# A minibinder at the helices and loops of 5'-deoxynucleotidase

A tyrosine stands out at this site on 5'-deoxynucleotidase, its aromatic ring set in a helix among lysines and acidic residues. Here a 63-residue, three-helix minibinder is modelled against the enzyme, with each design made by applying script-chosen substitutions to the running best. Every structure and every effect on binding comes from computation, and none has been measured.

Target sequence: MEDRINKILSFLQEIEKYKTVEREMFSSNLTRTESDAEHSWHLAMFLLLFEKELPENLDMKRMLKLALMHDLVEIYAGDTFAFDKENQATKKEREFQSAKKLFSQLPEDLHKEFDDLFSEYEEVKTSEAKIVKSFDKIQPILQNLCSDGKSWKKHGITFSDIDEYKRKHMEHNGFVLKIYEKLLNDAKKRGLI

Starting binder: QKPETHVRRVTRQLIKEGLAAGKTDNQILNIAKKQIGKMGDDREAVDEAMQDAVEMLEEEKAQ

Co-folded model of the target and the binder:
């Protein structure tokens, strides 16, 4: 019990860094960037607050776990290698090895659980993972609406850019597609995209 | 055919400029990656756009 407690406390100290992993997104007051921790918290709130509009058989506890842990590996600075056409195929394996390194600090039962959660999110085969992935792509749209489109304006991002890469993640469920379209329409009405 | 988005248009221009300057494939694609990475924090979208960039590079080299 004491060894287990120490392992978990040590892991909690390691993942505190998640609070300072910066995203290419801005806070609503425009004074700083959004952190990964703030993104994950907001993603979890989407799931919690839309529970009644989502299919009844979804496991909310599982979805909240996916939301909270999905980007934890980014505390290791993500992909720091220069792009190499021939190394692109190993990118997913490198991310997987970073996840194993991170989660290996946990007691064995939690290590296995977090490996399973990571694989579930990356494979996007369960209904839970698909819903979480949908909201993972939606949350940044809402965040841009809250920050006057600063990230979109900074990078010259258009509606077509967003739709080309995000719409496919919404088509599995009519409700997430509706929310996606509603937020994008608001962004267009406000002239942000 | 995919519509010509802003990201795709900028990427194609970077490729044309890199080829004209005699840069290697990887030099061109790393320049494109820096520009594509500006698409916010959507890592999967960046990966997809980079696959598109590899295809565009081959298309431009065939011309």
């Amino acid at each position: 019990m004491e060894d287990r407690i120490n392992k978990i406390l040590s892991f909690l100290q390691e993942i505190e860094k998640y609070k300072t992993v910066e995203r290419e997104m801005f806070s609503s007051n425009l004074t700083r960037t959004e952190s990964d921790a703030e993104h994950s918290w907001h993603l979890a709130m989407f799931l919690l607050l839309f529970e009644k509009e989502l299919p009844e058989n979804l496991d909310m506890k599982r979805m909240l776990k996916l939301a909270l842990m999905h980007d934890l590996v980014e505390i290791y600075a993500g992909d720091t290698f220069a792009f190499d056409k021939e190394n692109q195929a190993t990118k997913k394996e490198r991310e997987f090895q970073s996840a194993k390194k991170l989660f290996s600090q946990l007691p064995e039962d939690l290590h296995k659980e977090f490996d399973d959660l990571f694989s579930e999110y990356e494979e996007v085969k369960t209904s839970e993972a698909k819903i979480v992935k949908s909201f993972d792509k939606i949350q940044p749209i809402l965040q841009n609406l809250c920050s006057d489109g600063k990230s979109w304006k900074k990078h010259g991002i258009t509606f077509s850019d967003i739709d080309e890469y995000k719409r496919k993640h919404m088509e599995h469920n009519g409700f997430v597609l509706k929310i996606y379209e509603k937020l994008l329409n608001d962004a267009k009405k406000r002239g942000l995209i | 055919q995919k519509p010509e988005t802003h990201v795709r248009r900028v990427t194609r221009q970077l490729i044309k400029e890199g080829l004209a300057a005699g840069k290697t494939d990887n030099q061109i694609l790393n320049i494109a990656k820096k520009q594509i990475g500006k698409m916010g924090d959507d890592r999967e979208a960046v990966d997809e756009a980079m696959q598109d960039a590899v295809e565009m590079l081959e298309e431009e080299k065939a011309q």

## The binder's first two helices and the following loop

The first design, p.Val7Glu in helix 1, scores below the start and is dropped. Neither version can be placed reliably on the target, so contacts cannot explain the difference.

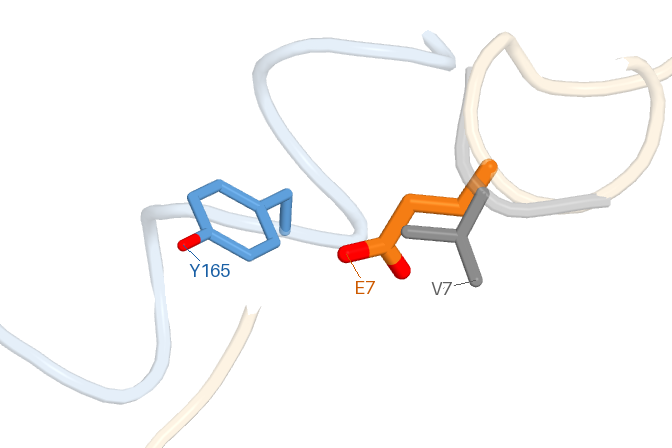
The p.Val7Glu site near target Tyr165, with the old binder laid onto the new pose, the old side chain gray, the new one orange and target residues blue. Here and below, any dashes link polar atoms that lie close in one sampled model; the text goes by what most predictions agree on, which may be fewer bonds.

With p.Lys33Val in helix 2, predicted binding is weaker, and the start remains the running best. Valine generally suits a helix less well than lysine, but with both poses uncertain, that explanation is only a guess.

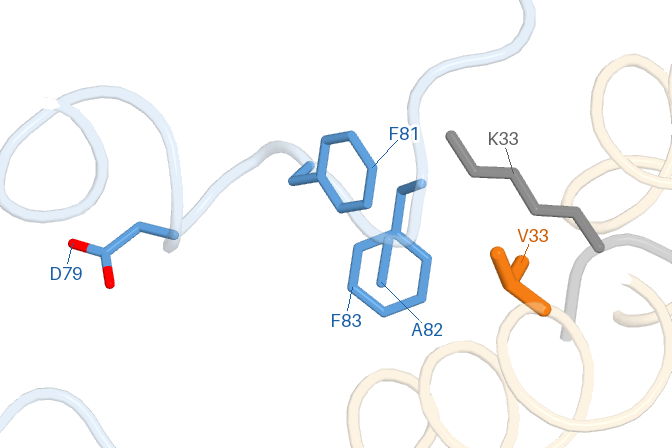
The p.Lys33Val site with target Asp79, Phe81, Ala82 and Phe83.

In the loop after helix 2, p.Gly40Lys scores above the start and becomes the running best. The binder now takes a well-defined position, although its Lys40 only grazes target Asp161 and Tyr165. So little contact suggests an indirect benefit, perhaps a less flexible loop once the glycine is gone.

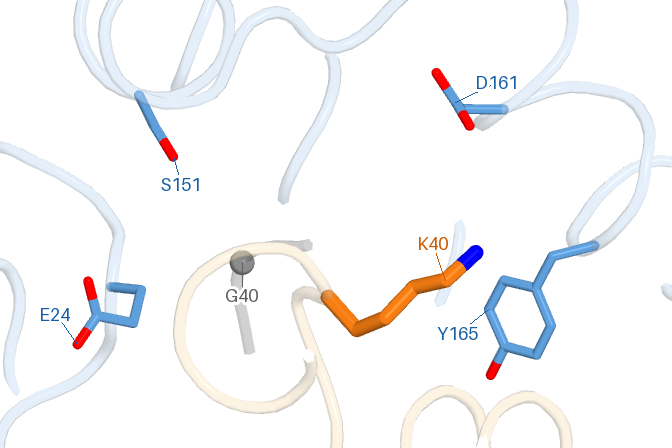
The p.Gly40Lys site with target Glu24, Ser151, Asp161 and Tyr165.

Late in helix 2, p.Lys38Leu leaves predicted binding about the same and is not kept. Leucine gives up the lysine's packing against target His155 but preserves the hydrogen bond to it. That bond comes from the binder's backbone, which may explain the tolerance.

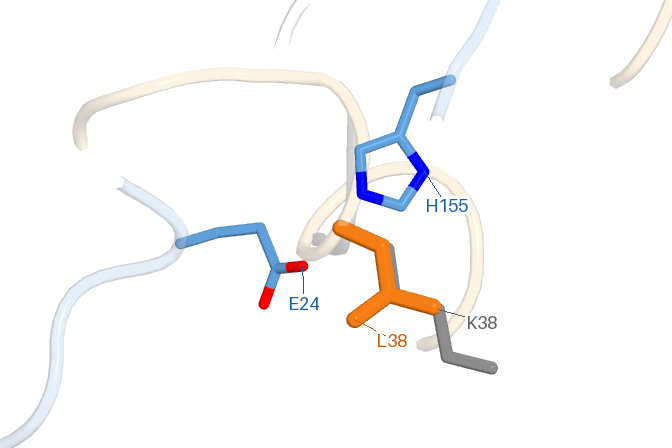
The p.Lys38Leu site beside target Glu24 and His155.

## Helix 3 and the target's charged surface

Combining p.Arg43His/p.Ala45Arg/p.Glu48Gln in helix 3 makes predicted binding far weaker, and the pose becomes uncertain. In the running best, Arg43 forms salt bridges with target Asp71, Glu74 and Glu122 and hydrogen-bonds to the His70 backbone. Binder Ala45 and Glu48 lie against target Tyr165, with Glu48 also pairing with target Lys168. A short, mostly neutral histidine probably cannot satisfy the acidic cluster, and glutamine cannot form a salt bridge, but the three effects are inseparable.

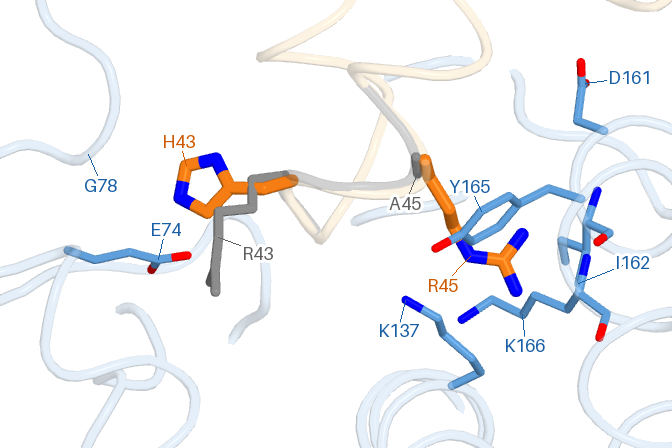
The p.Arg43His and p.Ala45Arg substitutions laid onto the earlier pose, near target Glu74, Lys137, Tyr165 and Lys166.

Further along that helix, p.Met50Gln scores far below the running best. The methionine rests against target Phe83, whereas the glutamine design has no dependable placement. Since the side chains are similar in length, the likely problem is a polar amide where the ring favors a nonpolar partner.

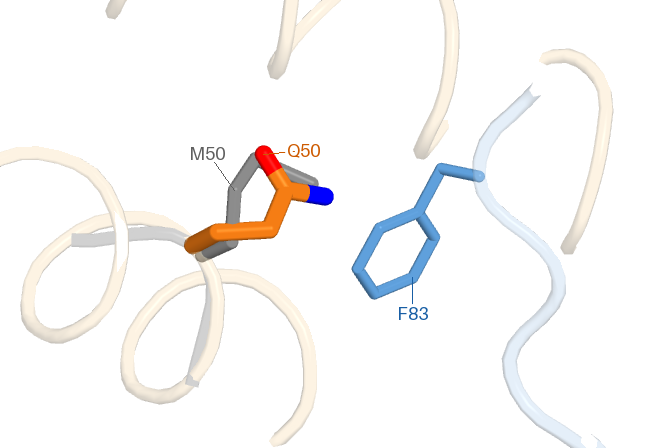
The p.Met50Gln variant superposed on the earlier pose, beside target Phe83.

Predicted binding is also much weaker with p.Glu44Leu, early in helix 3. The glutamate makes salt bridges with target Lys133 and Lys137. Leucine offers these lysines no countercharge, which plausibly explains why the binder no longer settles into place.

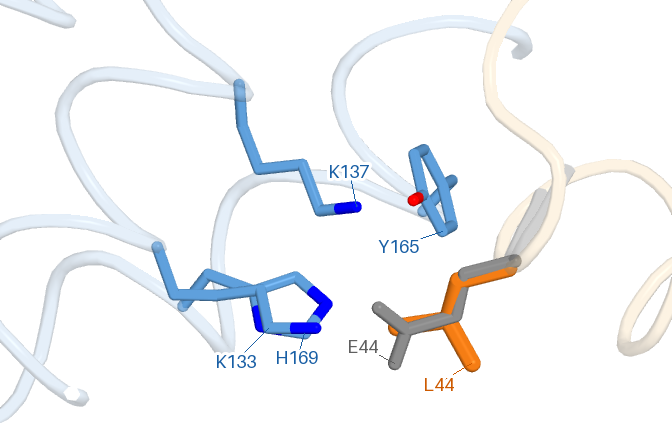
The p.Glu44Leu variant laid onto the earlier pose, with target Lys133, Lys137, Tyr165 and His169.

The design p.Leu29Phe/p.Asp41Asn/p.Asp42Asn, spanning helix 2 and the loop, scores far below the running best and lacks a clear pose. Before the change, binder Leu29 sits against target Phe83 and Lys85. Binder Asp41 pairs with target Lys166, while Asp42 pairs with target Lys137 and hydrogen-bonds to Tyr165. The amides keep roughly the aspartates' shape without their charge, though crowding by the new phenylalanine could also be responsible.

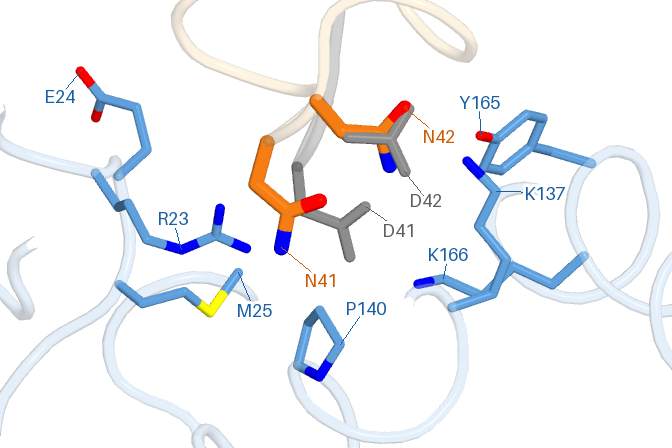
The p.Asp41Asn and p.Asp42Asn substitutions laid onto the earlier pose, near target Arg23, Lys137, Pro140, Tyr165 and Lys166.

With p.Ala45Glu in helix 3, predicted binding is stronger, and the substitution joins Lys40 in the running best. Glutamate lies against target Tyr165 as alanine does, and although the backbone hydrogen bond goes, it adds salt bridges to target Lys137 and Lys166. The neighbors adjust too: binder Lys40 now leans on Tyr165 and hydrogen-bonds to the target's Asp161 backbone, and binder Lys38 meets target Glu24. These gains seem to outweigh the loss of binder Thr5's packing against Asp161 and binder Asp42's hydrogen bond to Tyr165.

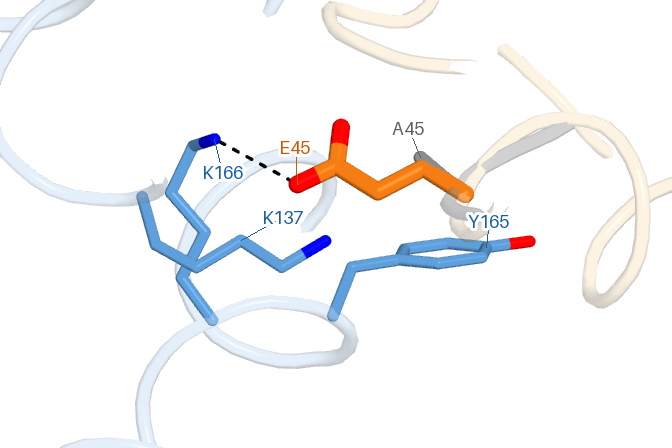
The p.Ala45Glu site with target Lys137, Tyr165 and Lys166.

## Around the target's Phe83 and Gly156 loops

In helix 2, p.Lys33Tyr scores far below the new running best. Lysine lies alongside target Phe83, and with tyrosine the placement becomes unreliable. A rigid ring may fit poorly where a flexible chain can adapt, consistent with the earlier setback from branched valine.

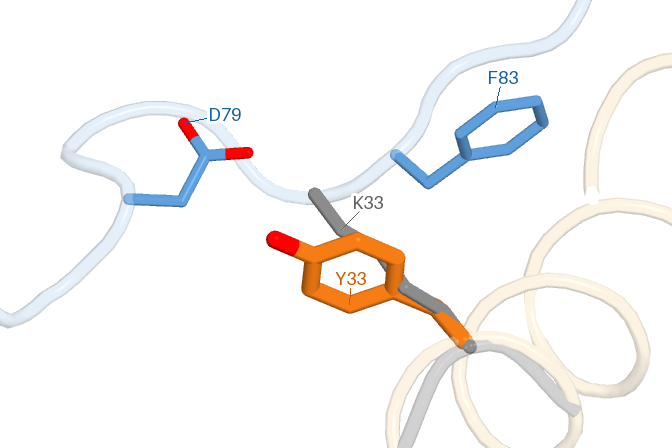
The p.Lys33Tyr variant superposed on the earlier pose, near target Asp79 and Phe83.

Near the binder's N terminus, p.Glu4Asp gives far weaker predicted binding and an unresolved pose. Glu4 has no persistent contact with the target, and aspartate keeps its charge, so the contacts do not explain this result.

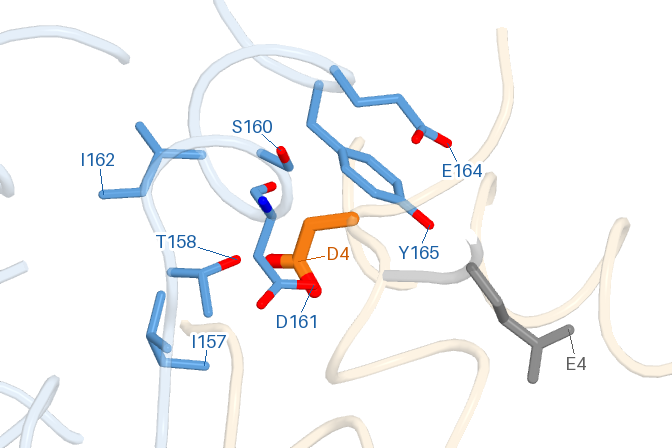
The p.Glu4Asp variant laid onto the earlier pose, near target Thr158, Ser160, Asp161 and Glu164.

The helix 1 substitution p.His6Leu scores far below the running best. Histidine hydrogen-bonds to the backbone of target His155 and nestles against Gly156, while its own backbone bonds to target Asp161. Leucine's side chain cannot hydrogen-bond, a possible reason that this design finds no convincing position.

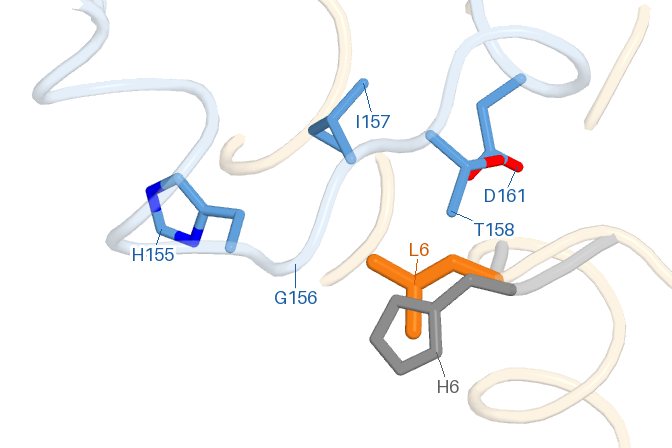
The p.His6Leu variant laid onto the earlier pose, with target His155, Gly156 and Asp161.

For p.Asn26Ser, early in helix 2, predicted binding is weaker, so asparagine stays. It fits against target Asp84 and hydrogen-bonds to that residue and the Lys85 backbone. Serine merely brushes target Phe83 and is presumably too short to reach those polar partners.

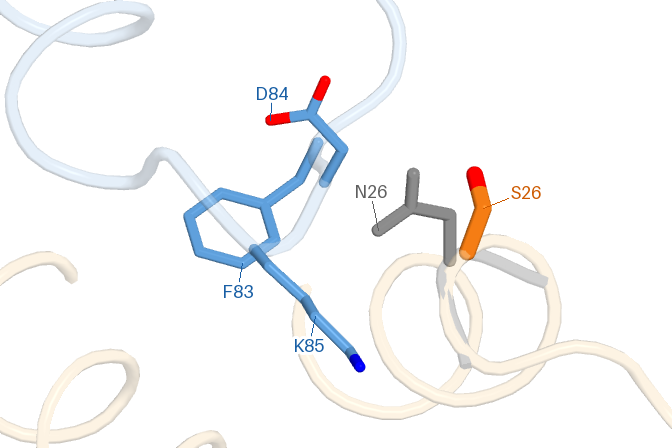
The p.Asn26Ser site with target Phe83, Asp84 and Lys85.

Spread over helix 2, the loop and helix 3, p.Leu29Tyr/p.Asp42His/p.Glu58Lys scores far below the running best, with no trustworthy pose. It enlarges the side chain facing target Phe83, removes an acid paired with target Lys137, and turns a salt-bridge partner of target Lys85 into a like charge. Any of these could hurt. Binder positions 29 and 42 again change together, so their individual importance stays open.

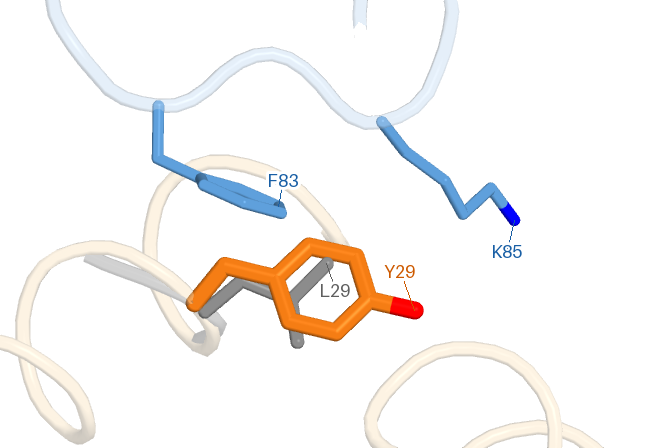
The p.Leu29Tyr substitution laid onto the earlier pose, beside target Phe83 and Lys85.

## The target's His155 and Tyr165 face

In and around the binder's loop, p.Lys38Leu/p.Lys40Leu/p.Glu45Met scores about level with the running best and is not adopted. Leu38 trades contact with target Glu24 for packing against His155. Leu40 stays against target Tyr165 but loses the hydrogen bond to Asp161, and Met45 lies against target Tyr165 and Lys166 without the glutamate's salt bridges. Nonpolar contact may compensate for the lost polar interactions, suggesting that charge at binder positions 40 and 45 is dispensable in this combination.

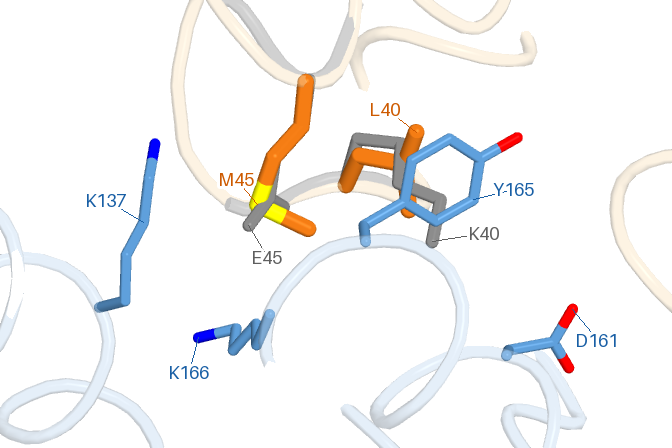
The p.Glu45Met and p.Lys40Leu sites with target Lys137, Asp161, Tyr165 and Lys166.

Across helices 1 and 2, p.Val7Leu/p.Gln27Glu/p.Lys38Leu gives stronger predicted binding, and all three substitutions are carried forward. Leu7 keeps its backbone hydrogen bond to target Asp161 while shifting its packing from that residue to Tyr165. Leu38 again exchanges target Glu24 for closer contact with His155, and position 27 has no lasting target contact before or after. Binder Arg8 loses its salt bridge to target Glu164. Leucine reaching the tyrosine ring is an attractive explanation, especially as p.Lys38Leu alone makes little difference in an earlier design, but nothing isolates it.

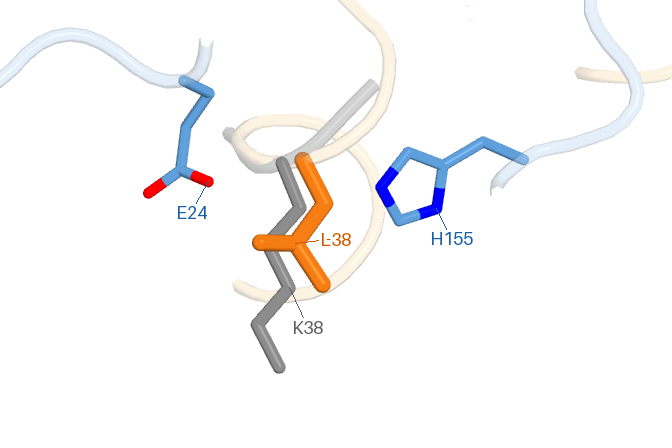
The p.Lys38Leu site in this combination, with target Glu24 and His155.

## Helix 3 opposite target Phe83 and Lys91

Midway along helix 3, p.Met50Trp makes predicted binding far weaker than in the running best. Methionine's contact with target Phe83 gives way to an ill-defined pose. Together with the glutamine result, this suggests that the position needs a side chain that is both nonpolar and slender.

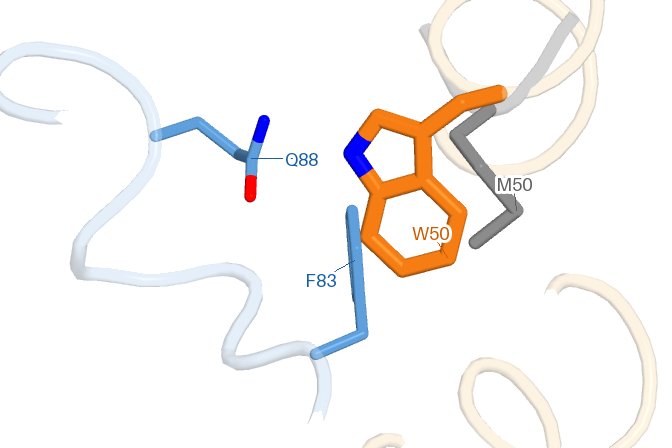
The p.Met50Trp variant superposed on the earlier pose, near target Phe83 and Gln88.

One helical turn earlier, p.Asp47Arg scores far below the running best and cannot be placed with confidence. The aspartate forms a salt bridge with target Lys91 while sitting close to the like-charged Glu95. Arginine could in principle pair with that glutamate, but its bulk and its repulsion from the lysine probably matter more.

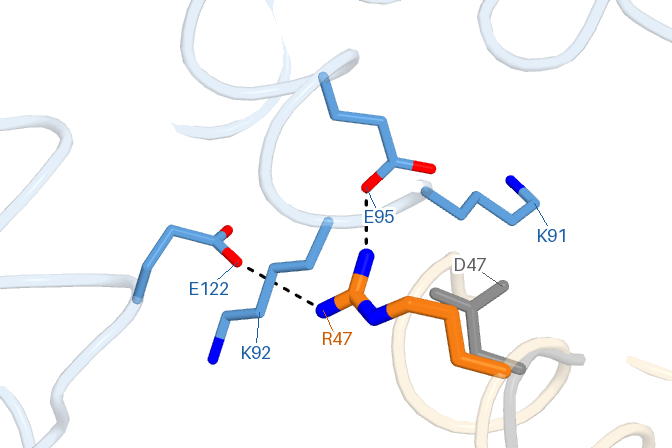
The p.Asp47Arg site with target Lys91, Lys92, Glu95 and Glu122.

## The interface as a whole

The best design overall carries p.Val7Leu/p.Gln27Glu/p.Lys38Leu/p.Gly40Lys/p.Ala45Glu. It scores far above the start, and its interface is predicted with confidence.

Final binder: QKPETHLRRVTRQLIKEGLAAGKTDNEILNIAKKQIGLMKDDREEVDEAMQDAVEMLEEEKAQ

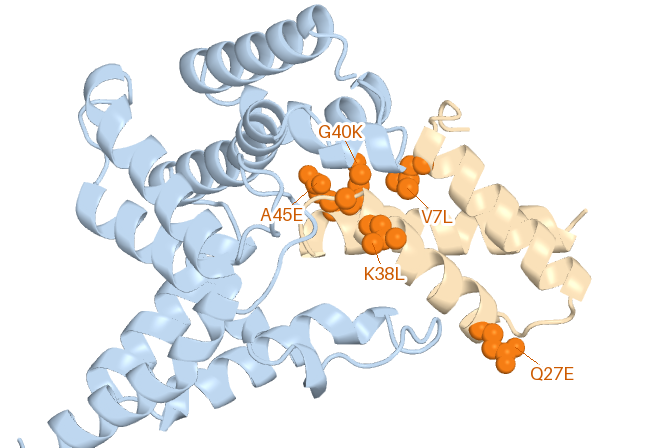
The final complex, with the target pale blue, the binder pale orange and side chains that differ from the start as orange spheres.

The predictions favor a binder whose loop and third helix complement the target's charges. Binder Arg43 addresses the acidic cluster of target Asp71, Glu74 and Glu122, while acids at binder positions 41, 42, 44, 45, 47 and 48 meet target lysines. Single substitutions support Glu44 and Asp47, whereas the evidence for Asp41, Asp42, Arg43 and Glu48 comes from contacts and combined changes.

Around target Tyr165, the models favor side chains long enough to reach the ring, as with binder Leu7, Lys40 and Glu45, and nonpolar replacements at 40 and 45 are tolerated in combination. Target Phe83 appears to suit flexible or aliphatic partners, such as binder Leu29, Lys33 and Met50. Binder His6 and Asn26 supply polar side chains that reach the target's backbone.

The changes to avoid, on these predictions, are removing the charge at binder position 44, reversing it at 47, placing aromatic bulk against target Phe83, making position 50 polar, and giving up the side-chain hydrogen bonds at positions 6 and 26.